A histidine on a helical face of the target, a ribonuclease P protein component from unclassified Armatimonadota, lies at the center of the site considered here. Nonpolar and acidic side chains surround it, and a strand and short loop run alongside. The binder is a nanobody, numbered sequentially along its chain rather than by an antibody scheme.

Target: MKGPSKRRFDEIYNQGRRFRGDFLTLIVTPGQGLVGIATSKKLGAKPQRNRQKRRIRAMISTQMQPTTQDWVLVVGMKCLRTEYATLRIELTHLIGEANSWVGGSASS

Starting nanobody: QVQLQESGGGLVQAGGSLRLSCVASGRNANLPLMVWFRQAPGKERKFVAAILGTLIEYAESVKGRFTISRDNAKNTVHLQMNSLKPEDTAVYYCHSRRASTGERYWGKGTQVTVSS

Folding the sequences together gives this model.
């Protein structure tokens, strides 16, 4: 799993399509499979934030990686108190909606 | 708009079984994600089980006892609850959301009471 440069991260973050959950937000652009993870300083000190990043990376490693999209995944404050099972379901849901976003929508 | 309605709750003895149903209706009611939560008196809502396509997850407290399933023909999700315990007593809610809009949907809940 390869992360974006700072410049590419900012492009994705500012211009990407948002898919929102209760604990995570997935931001998507066309791309080459880059995955960035954003945490707020409000989540805690740097070691705490890095632990949440590793937890999220483990969930998306070989099983969920994009190939034609670039992602930024924003970790919300509620993530700290949420079971792994709940986060896995939410992440899978966000990715599924993002992958099916090709000119169509869930409502018509 | 989507409406969710639970049914199948009731009173049952410890060790017994109940089967809950959640029916989604309304415009665009085909929701890929369906989640069961429960809320005991005086407690926060807690995750029970979820189904999303072929992915199924359970809370540790219900693994091996509860089974979630989906009947796509009827837009219905079921929760089969076996080996019920008094601590399973709660109002059970079905829940979904649409990630692209952020909309959230909750049913009104169905009461499950397990007597010792």
């Amino acid at each position: 799993m390869k992360g974006p440069s700072k410049r590419r991260f900012d492009e994705i973050y500012n211009q990407g399509r948002r898919f929102r959950g209760d604990f995570l937000t997935l931001i998507v652009t066309p791309g080459q499979g880059l995955v960035g993870i954003a945490t707020s300083k409000k989540l805690g000190a740097k070691p705490q934030r890095n632990r949440q990043k590793r937890r999220i990376r483990a969930m998306i490693s070989t099983q969920m990686q994009p190939t034609t999209q670039d992602w930024v995944l924003v970790v919300g404050m509620k993530c700290l108190r949420t079971e792994y099972a709940t986060l896995r379901i939410e992440l899978t849901h966000l990715i599924g909606e993002a992958n099916s976003w090709v000119g169509g929508s869930a409502s018509s | 708009q989507v409406q969710l309605q639970e049914s199948g709750g009731g009173l049952v003895q410890a060790g017994g079984s109940l089967r809950l149903s959640c029916v989604a209706s309304g415009r665009n009611a085909n929701l890929p994600l369906m989640v069961w939560f429960r809320q005991a008196p005086g407690k926060e809502r807690k995750f029970v089980a979820a189904i999303l396509g072929t992915l199924i997850e359970y809370a540790e407290s219900v693994k091996g006892r509860f089974t979630i399933s989906r009947d796509n023909a009827k837009n219905t999700v079921h929760l089969q609850m076996n080996s019920l315990k008094p601590e399973d007593t709660a109002v059970y809610y079905c829940h979904s959301r649409r990630a692209s809009t952020g909309e959230r949907y909750w049913g009104k809940g169905t009461q499950v009471t397990v007597s010792s």

All structures and outcomes that follow are computed, and none is measured. Each design is made from and compared with the parent, the best design up to that point.

R27→N/L33→I sends computed binding sharply down. In CDR1 of the parent, R27 has no steady contact, while L33 rests on the target histidine, H93. The variant has no reliable pose; branching nearer the backbone may spoil the fit at 33, but the two mutations cannot be separated.

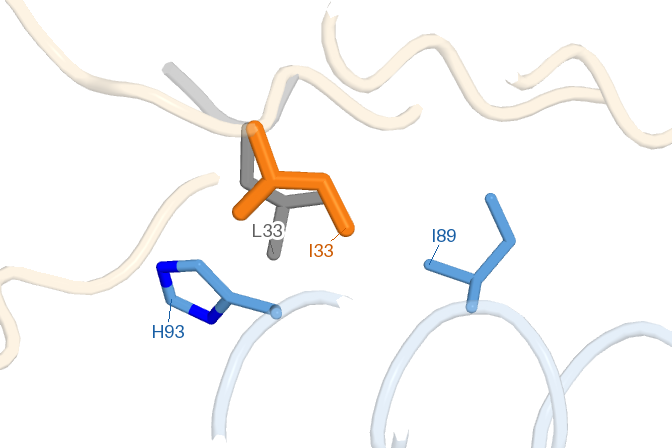
L33→I laid onto the parent's pose near target I89 and H93, with the old side chain gray, the new one orange and target residues blue. Dashes in these pictures mark polar contacts in a single prediction; the text follows the consensus of the predictions, so the two can differ.

E57→Y/R98→L is predicted to be strongly deleterious. E57 in CDR2 lies against target A85 and I89 and forms a salt bridge with R88, whereas R98 in CDR3 only grazes target E97. No dependable pose emerges, plausibly because tyrosine cannot supply the charge pairing.

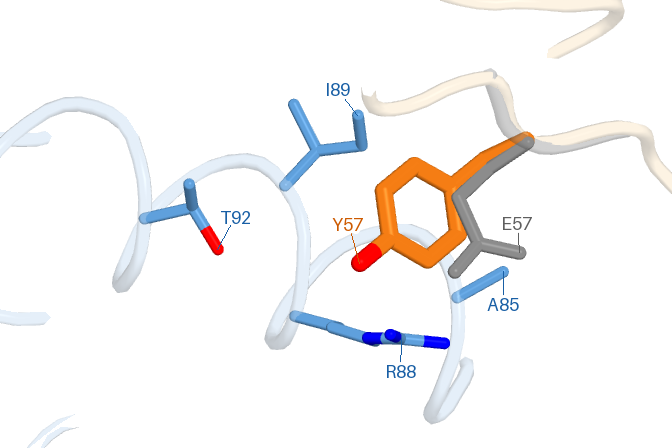
E57→Y overlaid on the parent's pose, with target A85, R88, I89 and T92.

R98→F/S100→D comes out far behind in the prediction. The parent's S100 touches target F19 and makes backbone hydrogen bonds with R17 and E97. An aspartate there might be repelled by E97, although the variant's placement is too uncertain to show this.

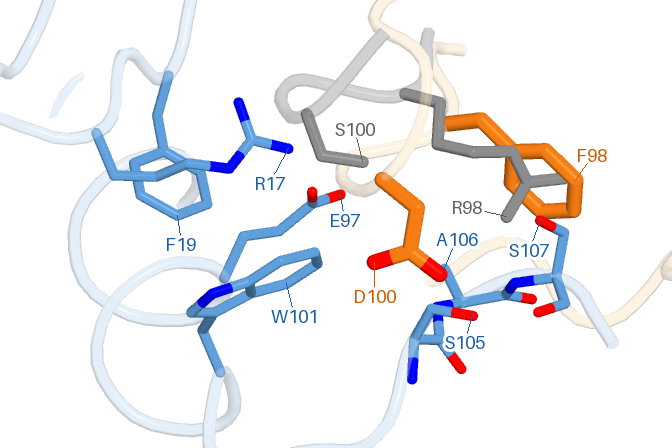
R98→F/S100→D on the parent's pose, with target residues including R17, F19 and E97.

With L52→M/A59→V, computed binding goes down. Both sites lie in CDR2, where L52 packs against target T92 and H93 and A59 just brushes E83. The pose becomes uncertain, and a longer, more flexible methionine may fit the helix less snugly.

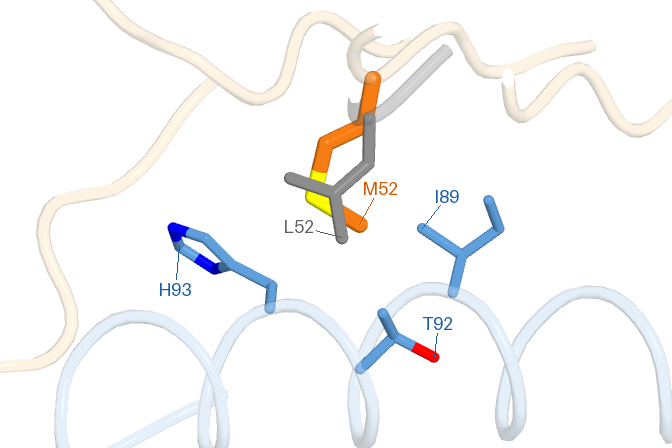
L52→M beside target I89, T92 and H93.

L33→R/T54→D is computed to be highly unfavorable and yields no trustworthy pose. T54 in CDR2 has no lasting contact to lose, so the likelier cause is the long, charged arginine replacing the leucine against target H93.

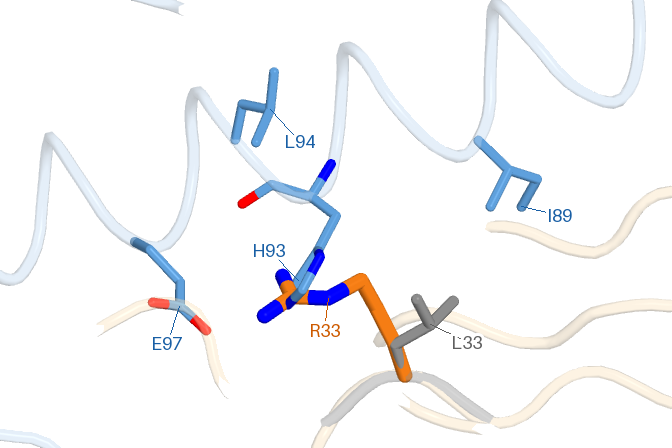
L33→R superimposed on the parent's pose, with target I89, H93, L94 and E97.

R27→I/L33→M also falls far behind in the prediction. Methionine keeps position 33 nonpolar, yet the model cannot place the binder with confidence. Target H93 may need leucine's particular shape, though the loss of the binder's R27 could also matter.

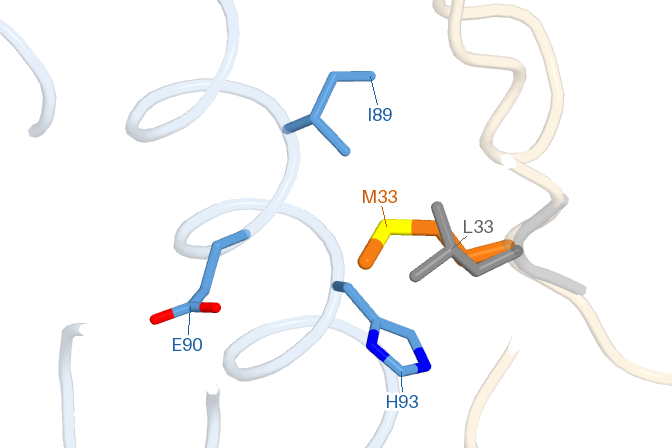
L33→M on the parent's pose, near target I89, E90 and H93.

Computed binding drops steeply with L33→D/A59→H, again without a settled pose. Aspartate shortens and charges the side chain that covered target H93, probably a poor substitute for nonpolar packing, while histidine adds bulk at the rim near target E83.

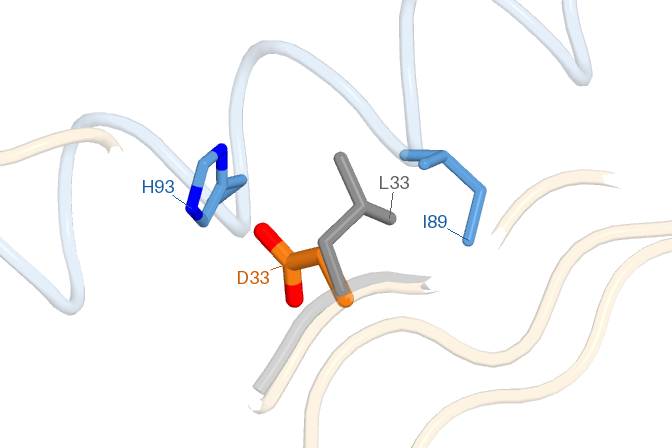
L33→D overlaid on the parent's pose, with target I89 and H93.

The prediction for L52→G/L55→R is strongly unfavorable. Together these CDR2 leucines cover target I89, T92 and H93. Glycine removes one side chain and arginine brings positive charge near target R88, either of which could explain why no clear pose remains.

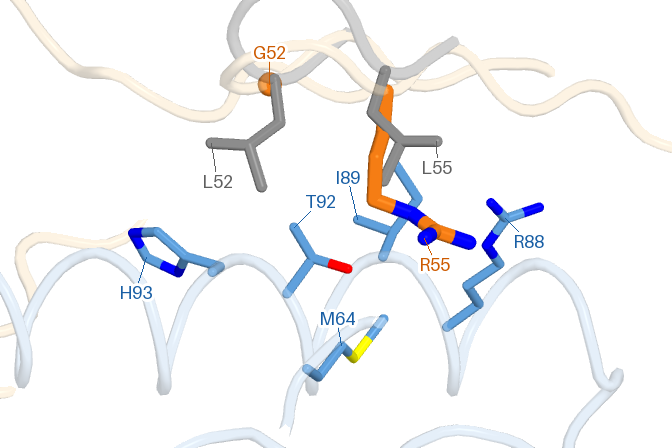
L52→G/L55→R on the parent's pose, with target residues including R88, I89, T92 and H93.

R27→K/A99→V is predicted to be markedly deleterious. A99 in CDR3 sits against target F19 and E97, pairs backbone to backbone with strand residue R20, and makes a backbone hydrogen bond to E97. The variant cannot be placed reliably, suggesting that even valine may crowd this close approach.

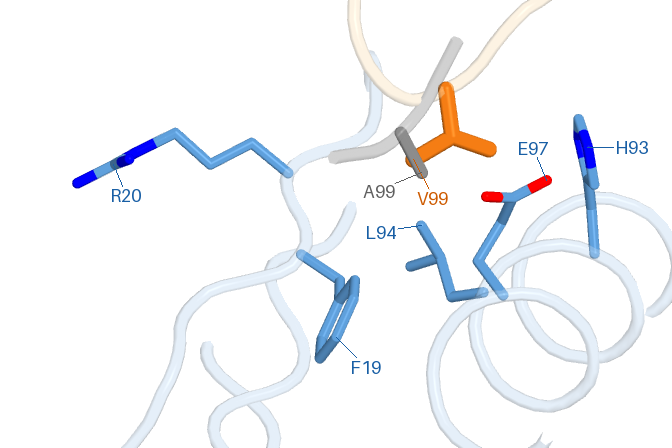
A99→V among target F19, R20, H93, L94 and E97.

For A99→Y/R104→W, computed binding goes down by a wide margin and the pose is unresolved. Tyrosine puts a ring in the alanine's apparently tight space, and tryptophan cannot keep the salt bridge from CDR3's R104 to target D22. Either may be responsible.

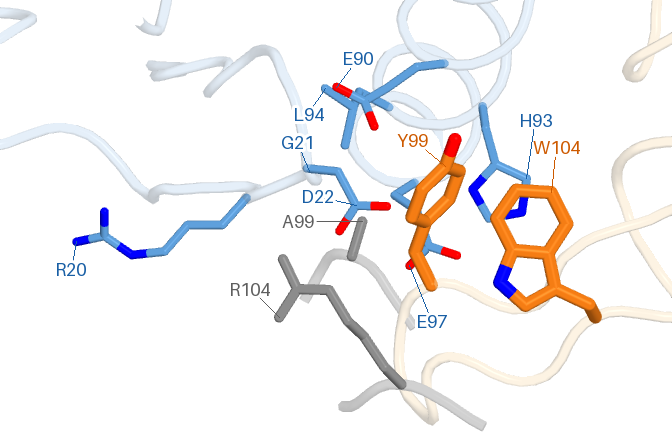
A99→Y/R104→W with target residues including R20, D22 and E97.

L52→I/R97→F comes out far ahead in the prediction and becomes the parent. I52 keeps the leucine's contacts with target T92 and H93. In CDR3, R97 formed salt bridges with target D22 and E90; F97 gives these up, packs against G21, D22, E90 and H93, and makes a backbone hydrogen bond to H93. Binder A99 stops packing on target E97. The contacts suggest that a ring filling the space between loop and helix is worth more than the charge pairs, though I52 may contribute.

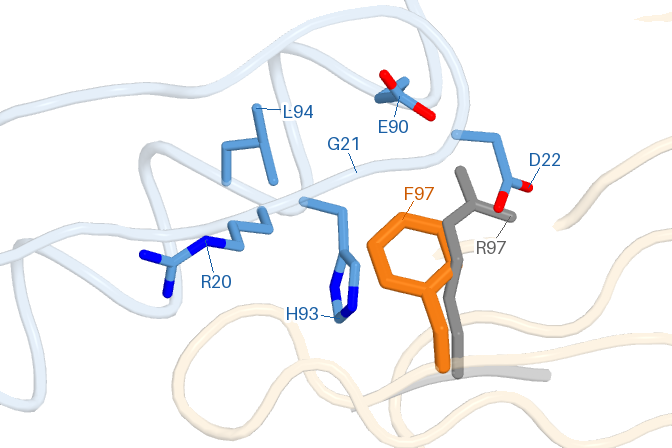
R97→F with target R20, G21, D22, E90, H93 and L94.

E57→K/A99→Q is computed to be very unfavorable, with no credible pose. Lysine reverses the charge that paired with target R88, and glutamine enlarges the residue lying on F19 and R20. Both repulsion and crowding would fit the earlier results at these positions.

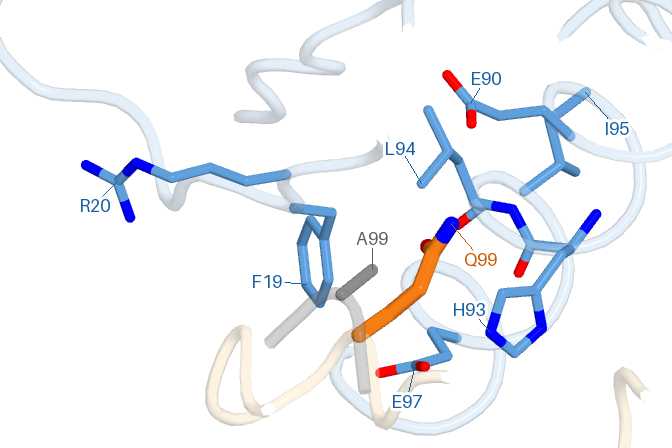
A99→Q laid onto the parent's pose, with target residues including F19, R20 and E97.

A50→Q/F97→L lowers computed binding greatly and leaves the pose in doubt. Glutamine puts a larger, polar group where A50 of CDR2 meets target I89. Leucine remains nonpolar but lacks the flat ring that lay against target G21 and H93, so both mutations may disturb packing.

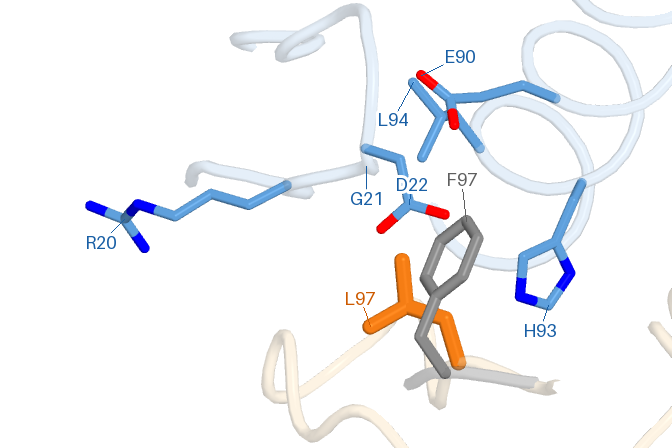
F97→L on the parent's pose, with target residues including G21, E90 and H93.

P32→N/I52→V is predicted to be beneficial, and both mutations are carried forward. P32 in CDR1 touched target H93, whereas N32 has no steady contact. The smaller V52 retains T92 and H93 and adds I89, perhaps by letting CDR2 settle closer to the helix. The contacts do not reveal what asparagine contributes.

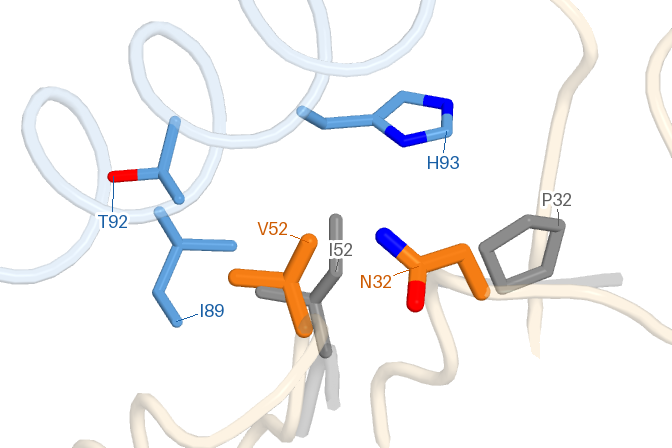
P32→N/I52→V with target I89, T92 and H93.

V52→N/F97→T ends up well behind in the prediction, a large loss. N52 hardly reaches target T92 and H93. T97 hydrogen-bonds to H93 but loses the packing that this parent's F97 makes with G21, H93 and L94. Elsewhere, binder L55 loses contact with R88, E57 with A85, and S100 loses a hydrogen bond to E97, while A99 and R104 gain packing on target E97 and D22. Polar contacts apparently do not compensate for the lost nonpolar surface.

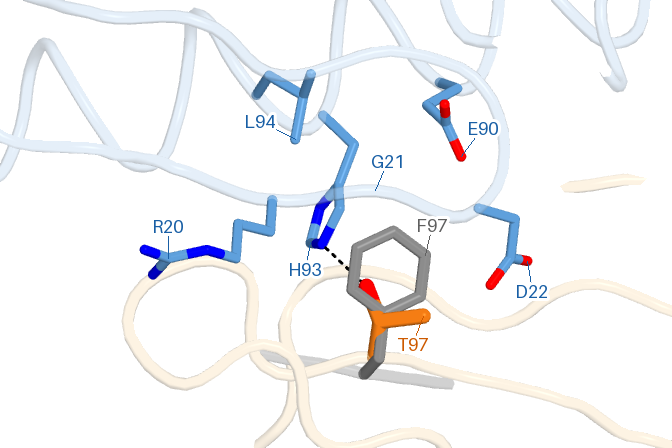
F97→T with target residues including G21, H93 and L94.

With F97→W/S100→R, computed binding goes up, and this design replaces the parent. W97 keeps the contacts with target G21, H93 and L94 and the backbone hydrogen bond, and also reaches E90. R100 packs on target R17 and F19 and keeps the backbone hydrogen bond to E97, but loses serine's other bond to it and sits near the like charge of R17. Framework residue F47 now meets target I89. Broader packing may outweigh the repulsion, although neither mutation is tested alone.

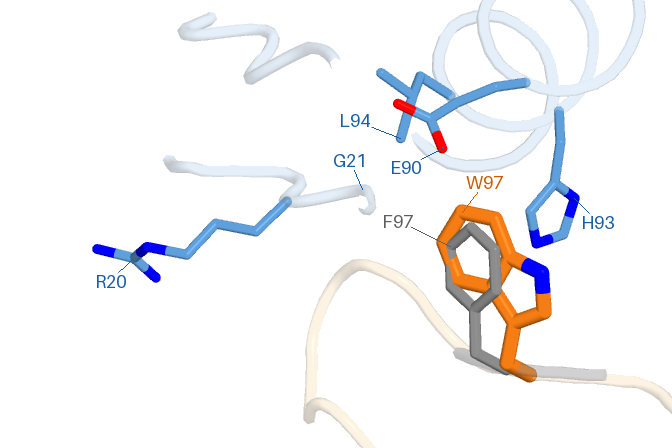
F97→W with target R20, G21, E90, H93 and L94.

This design is the best overall. It carries P32→N/L52→V/R97→W/S100→R, has a confidently modelled interface, and comes out far ahead of the starting nanobody in the prediction.

Final nanobody: QVQLQESGGGLVQAGGSLRLSCVASGRNANLNLMVWFRQAPGKERKFVAAIVGTLIEYAESVKGRFTISRDNAKNTVHLQMNSLKPEDTAVYYCHSWRARTGERYWGKGTQVTVSS

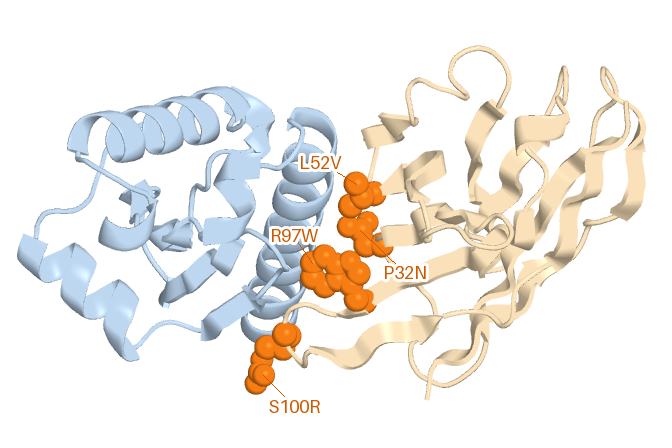
The final complex, with the target pale blue, the binder pale orange and side chains that differ from the start as orange spheres.

The predictions favor a binder that surrounds target H93 with closely fitting side chains: leucine at 33, a compact branched nonpolar residue such as valine at 52, and an aromatic ring at 97 reaching G21, E90 and L94. Binder F47, A50 and L55 cover target I89, and a small A99 lets the backbone pair with R20. At the edges, the favored designs keep an acid at 57 for target R88 and an arginine at 104 for D22, and position 100 accepts arginine against F19. Since mutations were always paired, individual preferences remain inferences. They argue against replacing L33, enlarging A50 or A99, using polar, flexible or absent side chains at 52, giving up the ring at 97, placing positive charge at 55 or 57, or putting an acid at 100.